The surface covered by the binder had two neighbouring parts: a loop bearing exposed methionine, leucine and isoleucine side chains among charged residues, and a helical face of mixed nonpolar and polar character. It belonged to a putative pre-16S rRNA nuclease from unclassified Flavobacteriales, and the 76-residue minibinder met it mainly through two helices. None of these binders was made or assayed, and all structures and binding outcomes were computed.

Target sequence: MGRILAIDYGLKRIGLAQTDEMKLIASPLDTVSSKDIFKYLHSYFQNENIESIVIGDPKTLDNKPAIITKKILVFKDKLKKMCDKPIYFIDERFTSRIALKSLVDMNTTKRQRRDKSLVDKISATLILQSYLYREKNIL

Starting binder, the initial working design: GRKRKKRLSKERRKRRMRELRIWMARAIRERFERAKRKGLAKNKKAVKRFLKQVLKQFKGLDEELEYFRRELKEYQ

Structure prediction before any mutation:
């Protein structure tokens, strides 16, 4: 019983989304600079009951530089030292990946897309909601 | 011309977005009904927070939201 935290890793900014405690709906949480992420997550883990953490799988992230893949793996290793909950990579190769990108583009206006913080939160949210839909066994 | 094609493309994206939001609302209903059948929806505070979030996130989908409004009353 607890929330799922989703992390959309980026070089400068990290988008965060979470579920409710029953894992029924995903919602945006925050966008945090990569410099501040561990301070943020330290506080977050003290205040929220987390069941698991999901991160976009670096090996399935099309059009991402190889440096991001390496940094995601380092990030996961550091996260394991501060949280005892399981951390999973989400396989982004399913058909919903194209739909998720389309939803991000459609859920934002031109002004909102200039606000990269908002785009990152929405992207993480849509990924997490699609994960919940596909992973019916979580309930 | 070009202005007309842009309008038709924008209208198609709006329609597709509404259809996707409807699909998402119905999928969330199915997950909640499953949670109830499994006895996982007994914490009234958690259920109320979930229902209020659905009503906020899917504002404007009045037909789909009627189910969630009724459920919120049941948990009051």
């Amino acid at each position: 019983m607890g929330r799922i935290l989703a992390i959309d890793y980026g070089l400068k900014r990290i988008g965060l989304a979470q579920t409710d405690e029953m894992k029924l709906i995903a919602s945006p949480l925050d966008t945090v600079s990569s410099k501040d992420i561990f301070k943020y997550l330290h506080s977050y883990f003290q205040n929220e009951n987390i069941e698991s953490i999901v991160i976009g799988d670096p090996k399935t992230l099309d059009n991402k530089p190889a440096i991001i893949t390496k940094k995601i793996l380092v990030f996961k290793d550091k996260l394991k030292k501060m949280c005892d909950k399981p951390i999973y990579f989400i396989d982004e190769r399913f058909t919903s990946r194209i739909a998720l990108k389309s939803l991000v583009d459609m859920n934002t206006t031109k002004r909102q897309r200039r606000d990269k913080s908002l785009v990152d939160k929405i992207s993480a949210t849509l990924i997490l909601q699609s994960y919940l839909y596909r992973e019916k066994n979580i309930l | 011309g070009r202005k007309r094609k842009k309008r038709l493309s924008k209208e198609r994206r709006k329609r597709r977005m509404r259809e996707l939001r409807i699909w998402m609302a119905r999928a969330i209903r199915e997950r909640f009904e499953r949670a109830k059948r499994k006895g996982l929806a007994k914490n009234k505070k958690a259920v109320k927070r979930f229902l209020k979030q659905v009503l906020k996130q899917f504002k404007g989908l009045d037909e789909e939201l009627e189910y969630f409004r009724r459920e919120l009353k049941e948990y009051q």

The first candidate changed binder Leu40 to Phe, and its predicted binding was worse than that of the working design. The leucine, in the loop between the two helices, had rested against target Leu139. With phenylalanine no reliable complex emerged, perhaps because a rigid ring fitted that spot less well.

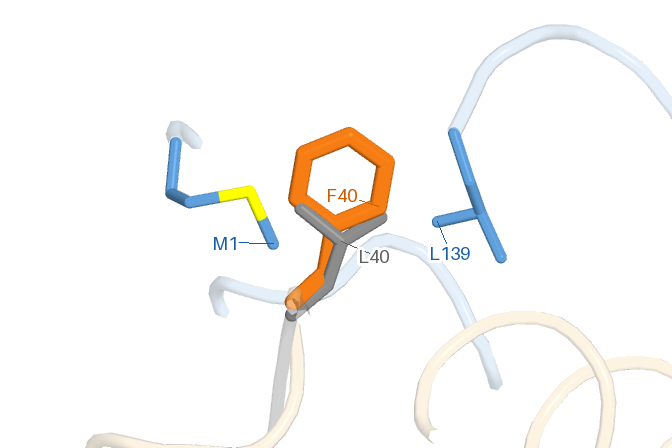
Binder Leu40 to Phe, with the old side chain in gray, the new one in orange, and target Met1 and Leu139 in blue. Each close-up shows one of several predicted models, with close polar atoms joined by dashes; the discussion ignores those that don't recur across predictions.

With Ala41 changed to Met, the binder was predicted to underperform the working design by a wide margin. This loop alanine had only grazed target Met22. A longer side chain might have extended the contact, but the binder's placement became uncertain, suggesting that there was little room to spare.

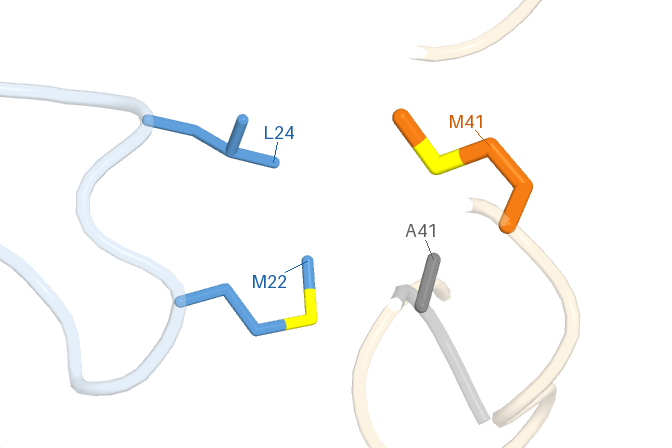
Binder Ala41 to Met, with target Met22 and Leu24.

Substituting Gln57 to Glu amounted to a large downgrade in modelled binding. The glutamine, on the second helix, had lain against target Ile25, whereas the variant had no dependable bound arrangement. The two side chains are nearly the same shape, so the new charge or the loss of a hydrogen bond donor was the likely cause.

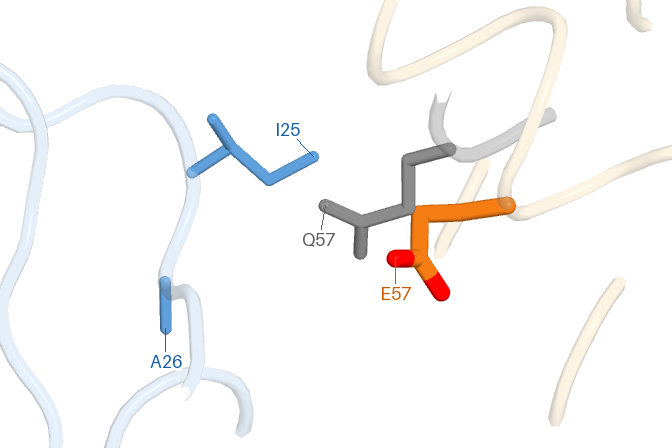
Binder Gln57 to Glu, beside target Ile25 and Ala26.

Changing Arg49 to His was expected to weaken binding greatly. From the second helix, the arginine had formed a salt bridge with target Glu21. Histidine, shorter and mostly uncharged, probably could not sustain that pairing, and the complex was left poorly defined.

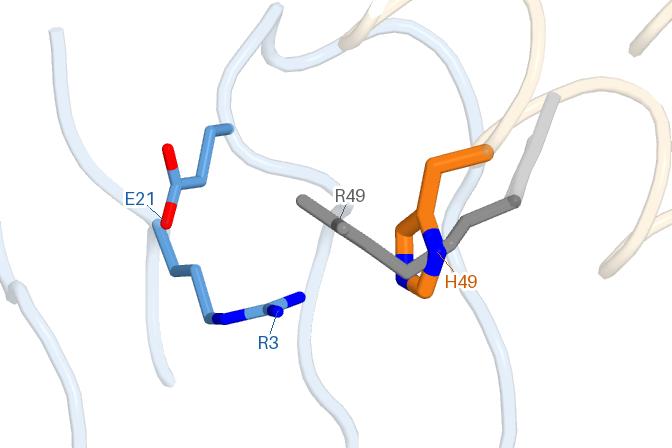
Binder Arg49 to His, with target Arg3 and Glu21.

The Gln53 to Trp candidate was weighed against the working design, and its computed binding was judged far worse. Gln53 had been another second-helix contact for target Ile25. The variant could not be placed with confidence, possibly because the bulky indole crowded a residue already surrounded by binder side chains.

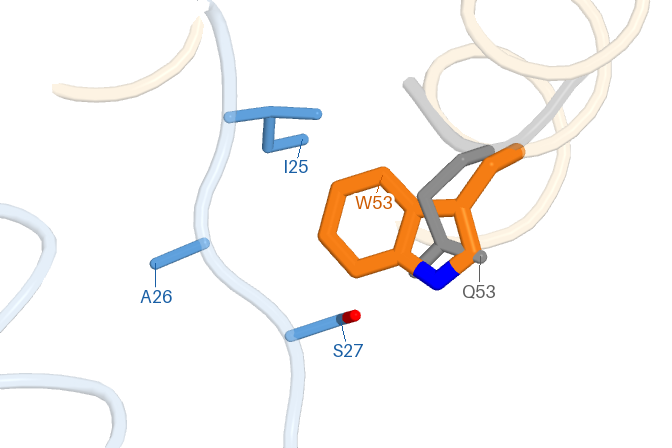
Binder Gln53 to Trp, laid onto the earlier pose, with target Ile25, Ala26 and Ser27.

The substitution of Ala46 to Leu far outperformed the working design in predicted binding. Alanine, on the second helix, had scarcely reached target Met22. Leucine packed against both Met22 and Glu21, and binder Val54 gained a contact with target Ile25. The larger nonpolar side chain appeared to fill a gap and seat the helix against the target loop. This candidate became the working design.

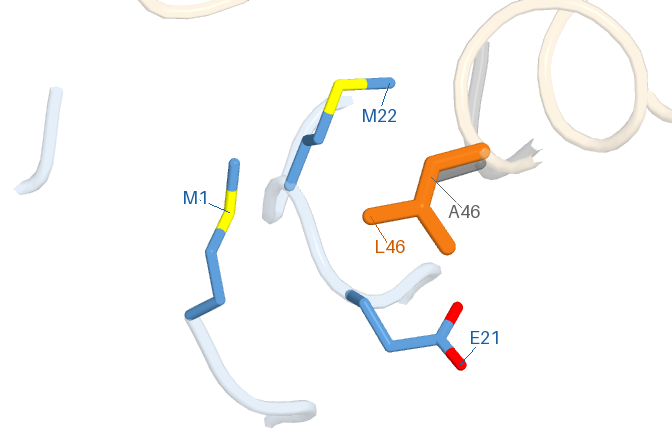
Binder Ala46 to Leu, with target Met1, Glu21 and Met22.

On that background, Ile28 to Arg counted as a severe downgrade in predicted binding. The isoleucine, on the first helix, had touched target Ile25 and Gln129, where the loop met the helical face. Arginine gave no trustworthy pose, and its length and charge may both have been hard to accommodate there.

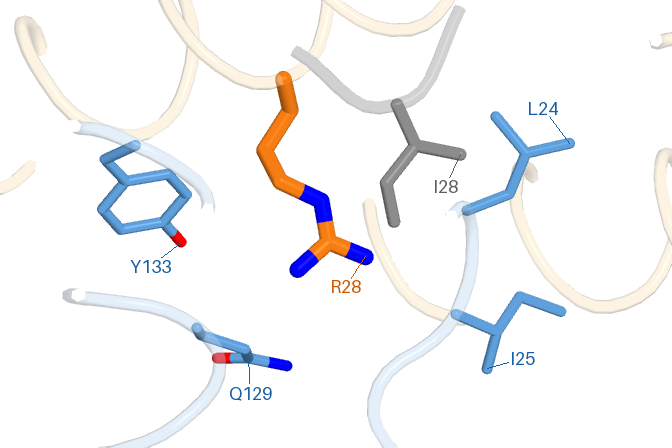
Binder Ile28 to Arg, with target Leu24, Ile25, Gln129 and Tyr133.

The expectation for Leu46 to Glu was much weaker binding. Where leucine had covered target Glu21 and Met22, glutamate merely brushed Met22. Binder Val54 left target Ile25, and binder Gln53 lost a hydrogen bond to target Ser27, although binder Leu40 picked up target Met1. A carboxylate was presumably a poor partner for both the methionine and its acidic neighbour, and Leu46 stayed.

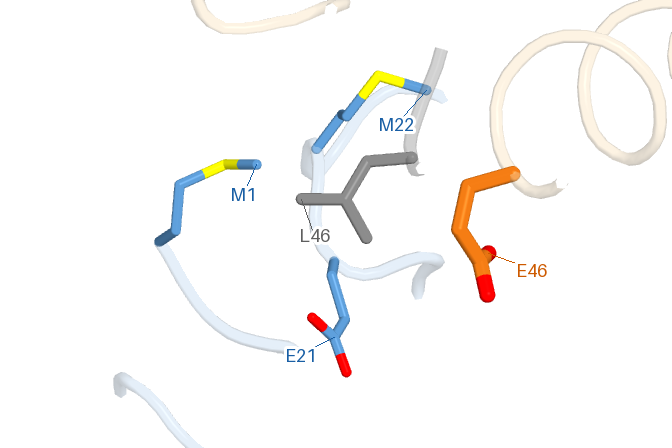
Binder Leu46 to Glu, with target Met1, Glu21 and Met22.

When Arg31 to Val was compared with the working design, its modelled binding came out far worse. This first-helix arginine had hydrogen bonded to the target backbone at Lys23 and Leu132 while lying against Leu132 and Leu139. With valine the binder adopted a different pose, in which position 31 met target Asp115, Leu118 and Val119. The arginine therefore seemed to help fix the binder's location.

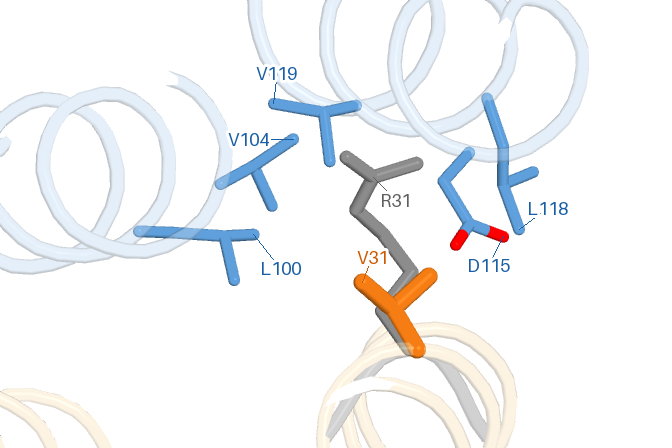
Binder Arg31 to Val, with the old binder laid onto the new pose near target Asp115, Leu118 and Val119.

The candidate carrying Ile28 to Trp fell far short of the working design in computed binding. Isoleucine's contacts with target Ile25 and Gln129 gave way to an uncertain placement. Since a large neutral residue had now fared as poorly as a large charged one, limited space was the simplest shared explanation.

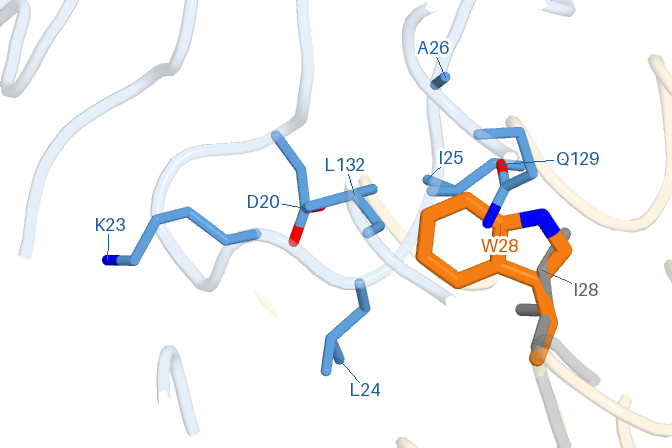
Binder Ile28 to Trp, laid onto the earlier pose, with target Leu24, Ile25, Gln129 and Leu132.

Changing Arg49 to Met represented a predicted downgrade in binding. Arginine had paired with target Glu21, though it also lay near the like charge of target Arg3. Methionine made no lasting contact, and the hydrogen bond from binder Gln53 to target Ser27 disappeared. Together with the histidine result, this suggested that the salt bridge outweighed any repulsion.

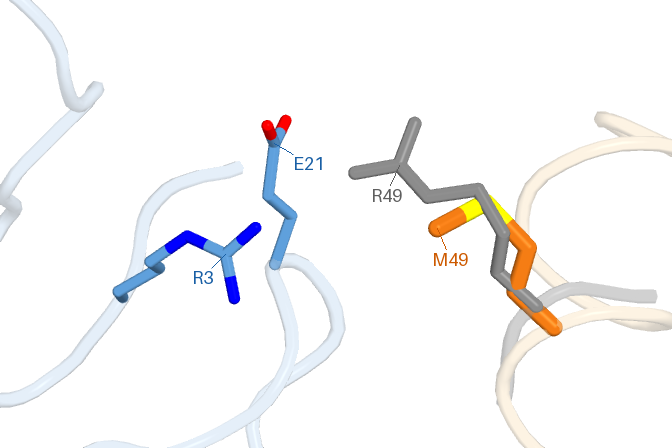
Binder Arg49 to Met, with target Arg3 and Glu21.

The substitution of Arg31 to His was predicted to weaken binding sharply, and no convincing complex was obtained. Histidine can form hydrogen bonds, but like valine it probably lacked the reach that had let arginine engage the target backbone while resting on target Leu132 and Leu139.

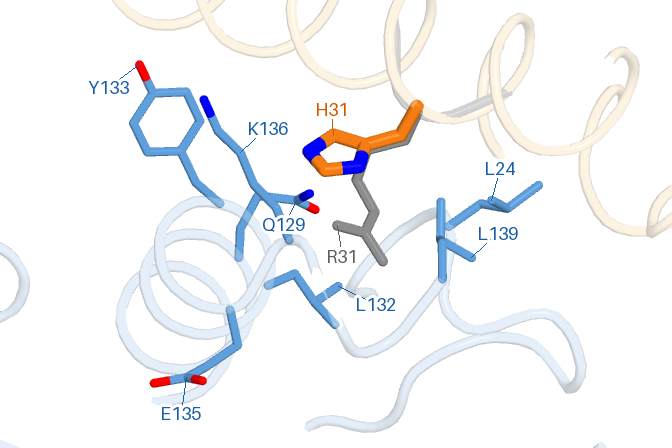
Binder Arg31 to His, laid onto the earlier pose, with target Leu24, Gln129, Leu132 and Leu139.

Set beside the working design, Val47 to Gln was judged far worse in predicted binding. The valine had shared target Met22 with its second-helix neighbour Leu46. Glutamine left the pose unresolved, plausibly because a longer, polar side chain disturbed this small hydrophobic cluster.

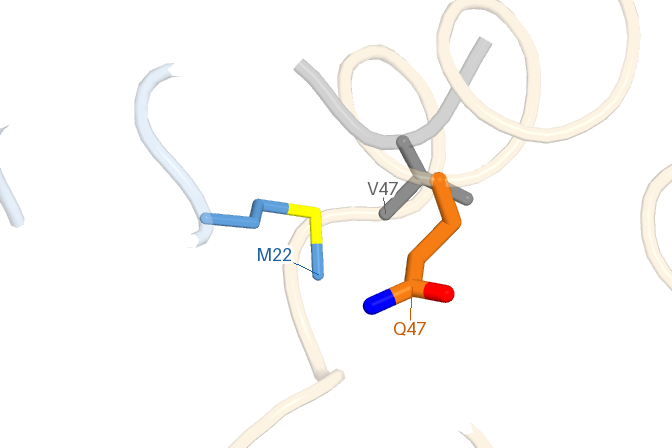
Binder Val47 to Gln, with target Met22.

With Arg34 changed to Pro, modelled binding trailed far behind the working design. The arginine had made only glancing contact with target Lys136 and Leu139, too little to explain why the variant had no reliable pose. Proline lacks a backbone amide hydrogen and more likely disrupted the first helix.

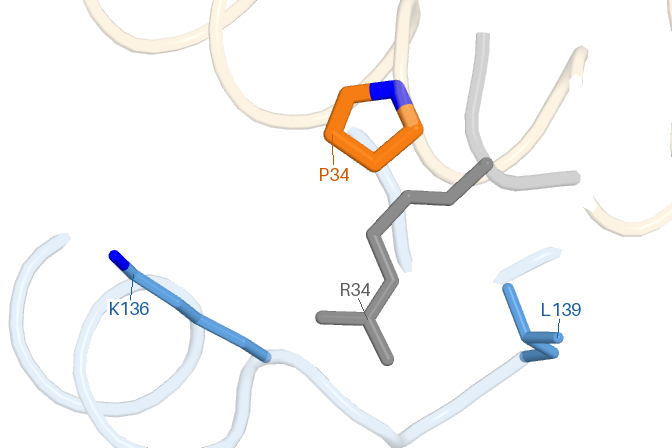
Binder Arg34 to Pro, with target Lys136 and Leu139.

Substituting Ile28 to Thr amounted to an upgrade in computed binding. Threonine kept the contact with target Ile25 and gave up that with Gln129. Along the same helix, binder Arg16 gained a salt bridge to target Asp105, and binder Leu20 settled against target Ile98 and Ala99. Meanwhile, binder Arg13 left target Met106, and binder Arg31 lost its bonds to the target backbone at Lys23 and Leu132. The smaller side chain may have let the helix shift into a better overall fit, consistent with the results for arginine and tryptophan. Thr28 joined Leu46 in the working design.

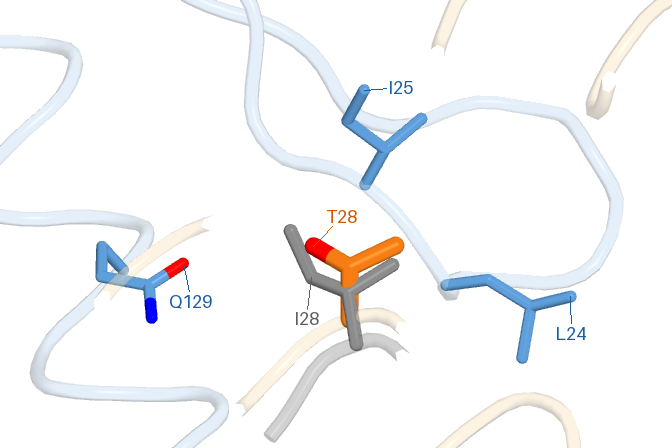
Binder Ile28 to Thr, with target Leu24, Ile25 and Gln129.

Changing Leu8 to Arg was expected to leave binding about the same. Neither side chain made steady contact with the target from this loop near the binder's amino terminus, and the substitution was not carried forward.

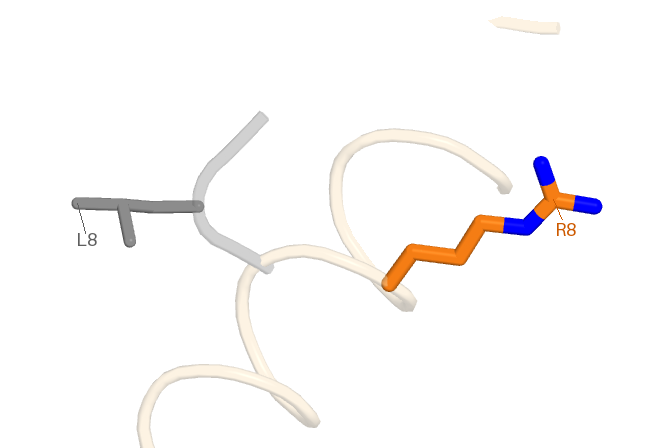
Binder Leu8 to Arg, with the old binder laid onto the new pose and no target residue near enough to draw.

The best design overall combined Ala46 to Leu with Ile28 to Thr. Its predicted binding was far better than that of the start, and its interface was modelled with confidence.

Final binder sequence: GRKRKKRLSKERRKRRMRELRIWMARATRERFERAKRKGLAKNKKLVKRFLKQVLKQFKGLDEELEYFRRELKEYQ

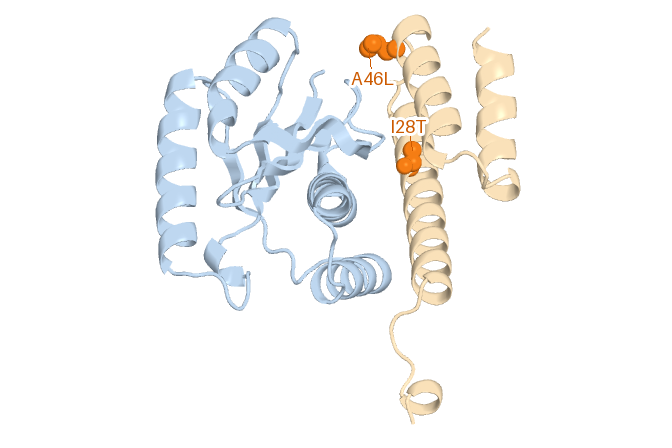
The whole final complex, with the target in pale blue, the binder in pale orange, and binder Thr28 and Leu46 as orange spheres.

The predictions favored a binder that enclosed the target's hydrophobic loop. Nonpolar Leu46 and Val47 covered target Met22, and Phe32 and Phe50 covered target Leu24. Target Ile25 was surrounded by a compact Thr28, nonpolar Phe50, Val54 and Phe58, and the neutral amides Gln53 and Gln57, the latter also hydrogen bonding to target Ala26 and Ser27. On the helical face, binder Leu20, Trp23 and Met24 supplied nonpolar cover for a patch that included target Ile98, Ala99, Gln129 and Tyr133.

Long basic side chains were favored around this core. Binder Arg49 and Arg16 paired with target Glu21 and Asp105, respectively, and binder Lys38 bonded to the backbone of target Leu139. Binder Arg31, in its final arrangement, bonded to target Gln129 and the backbone of Leu24. The predictions argued against added bulk at binder positions 28, 40, 41 and 53, negative charge at 46 and 57, a longer polar residue at 47, replacement of the arginines at 31 and 49, and proline within the first helix.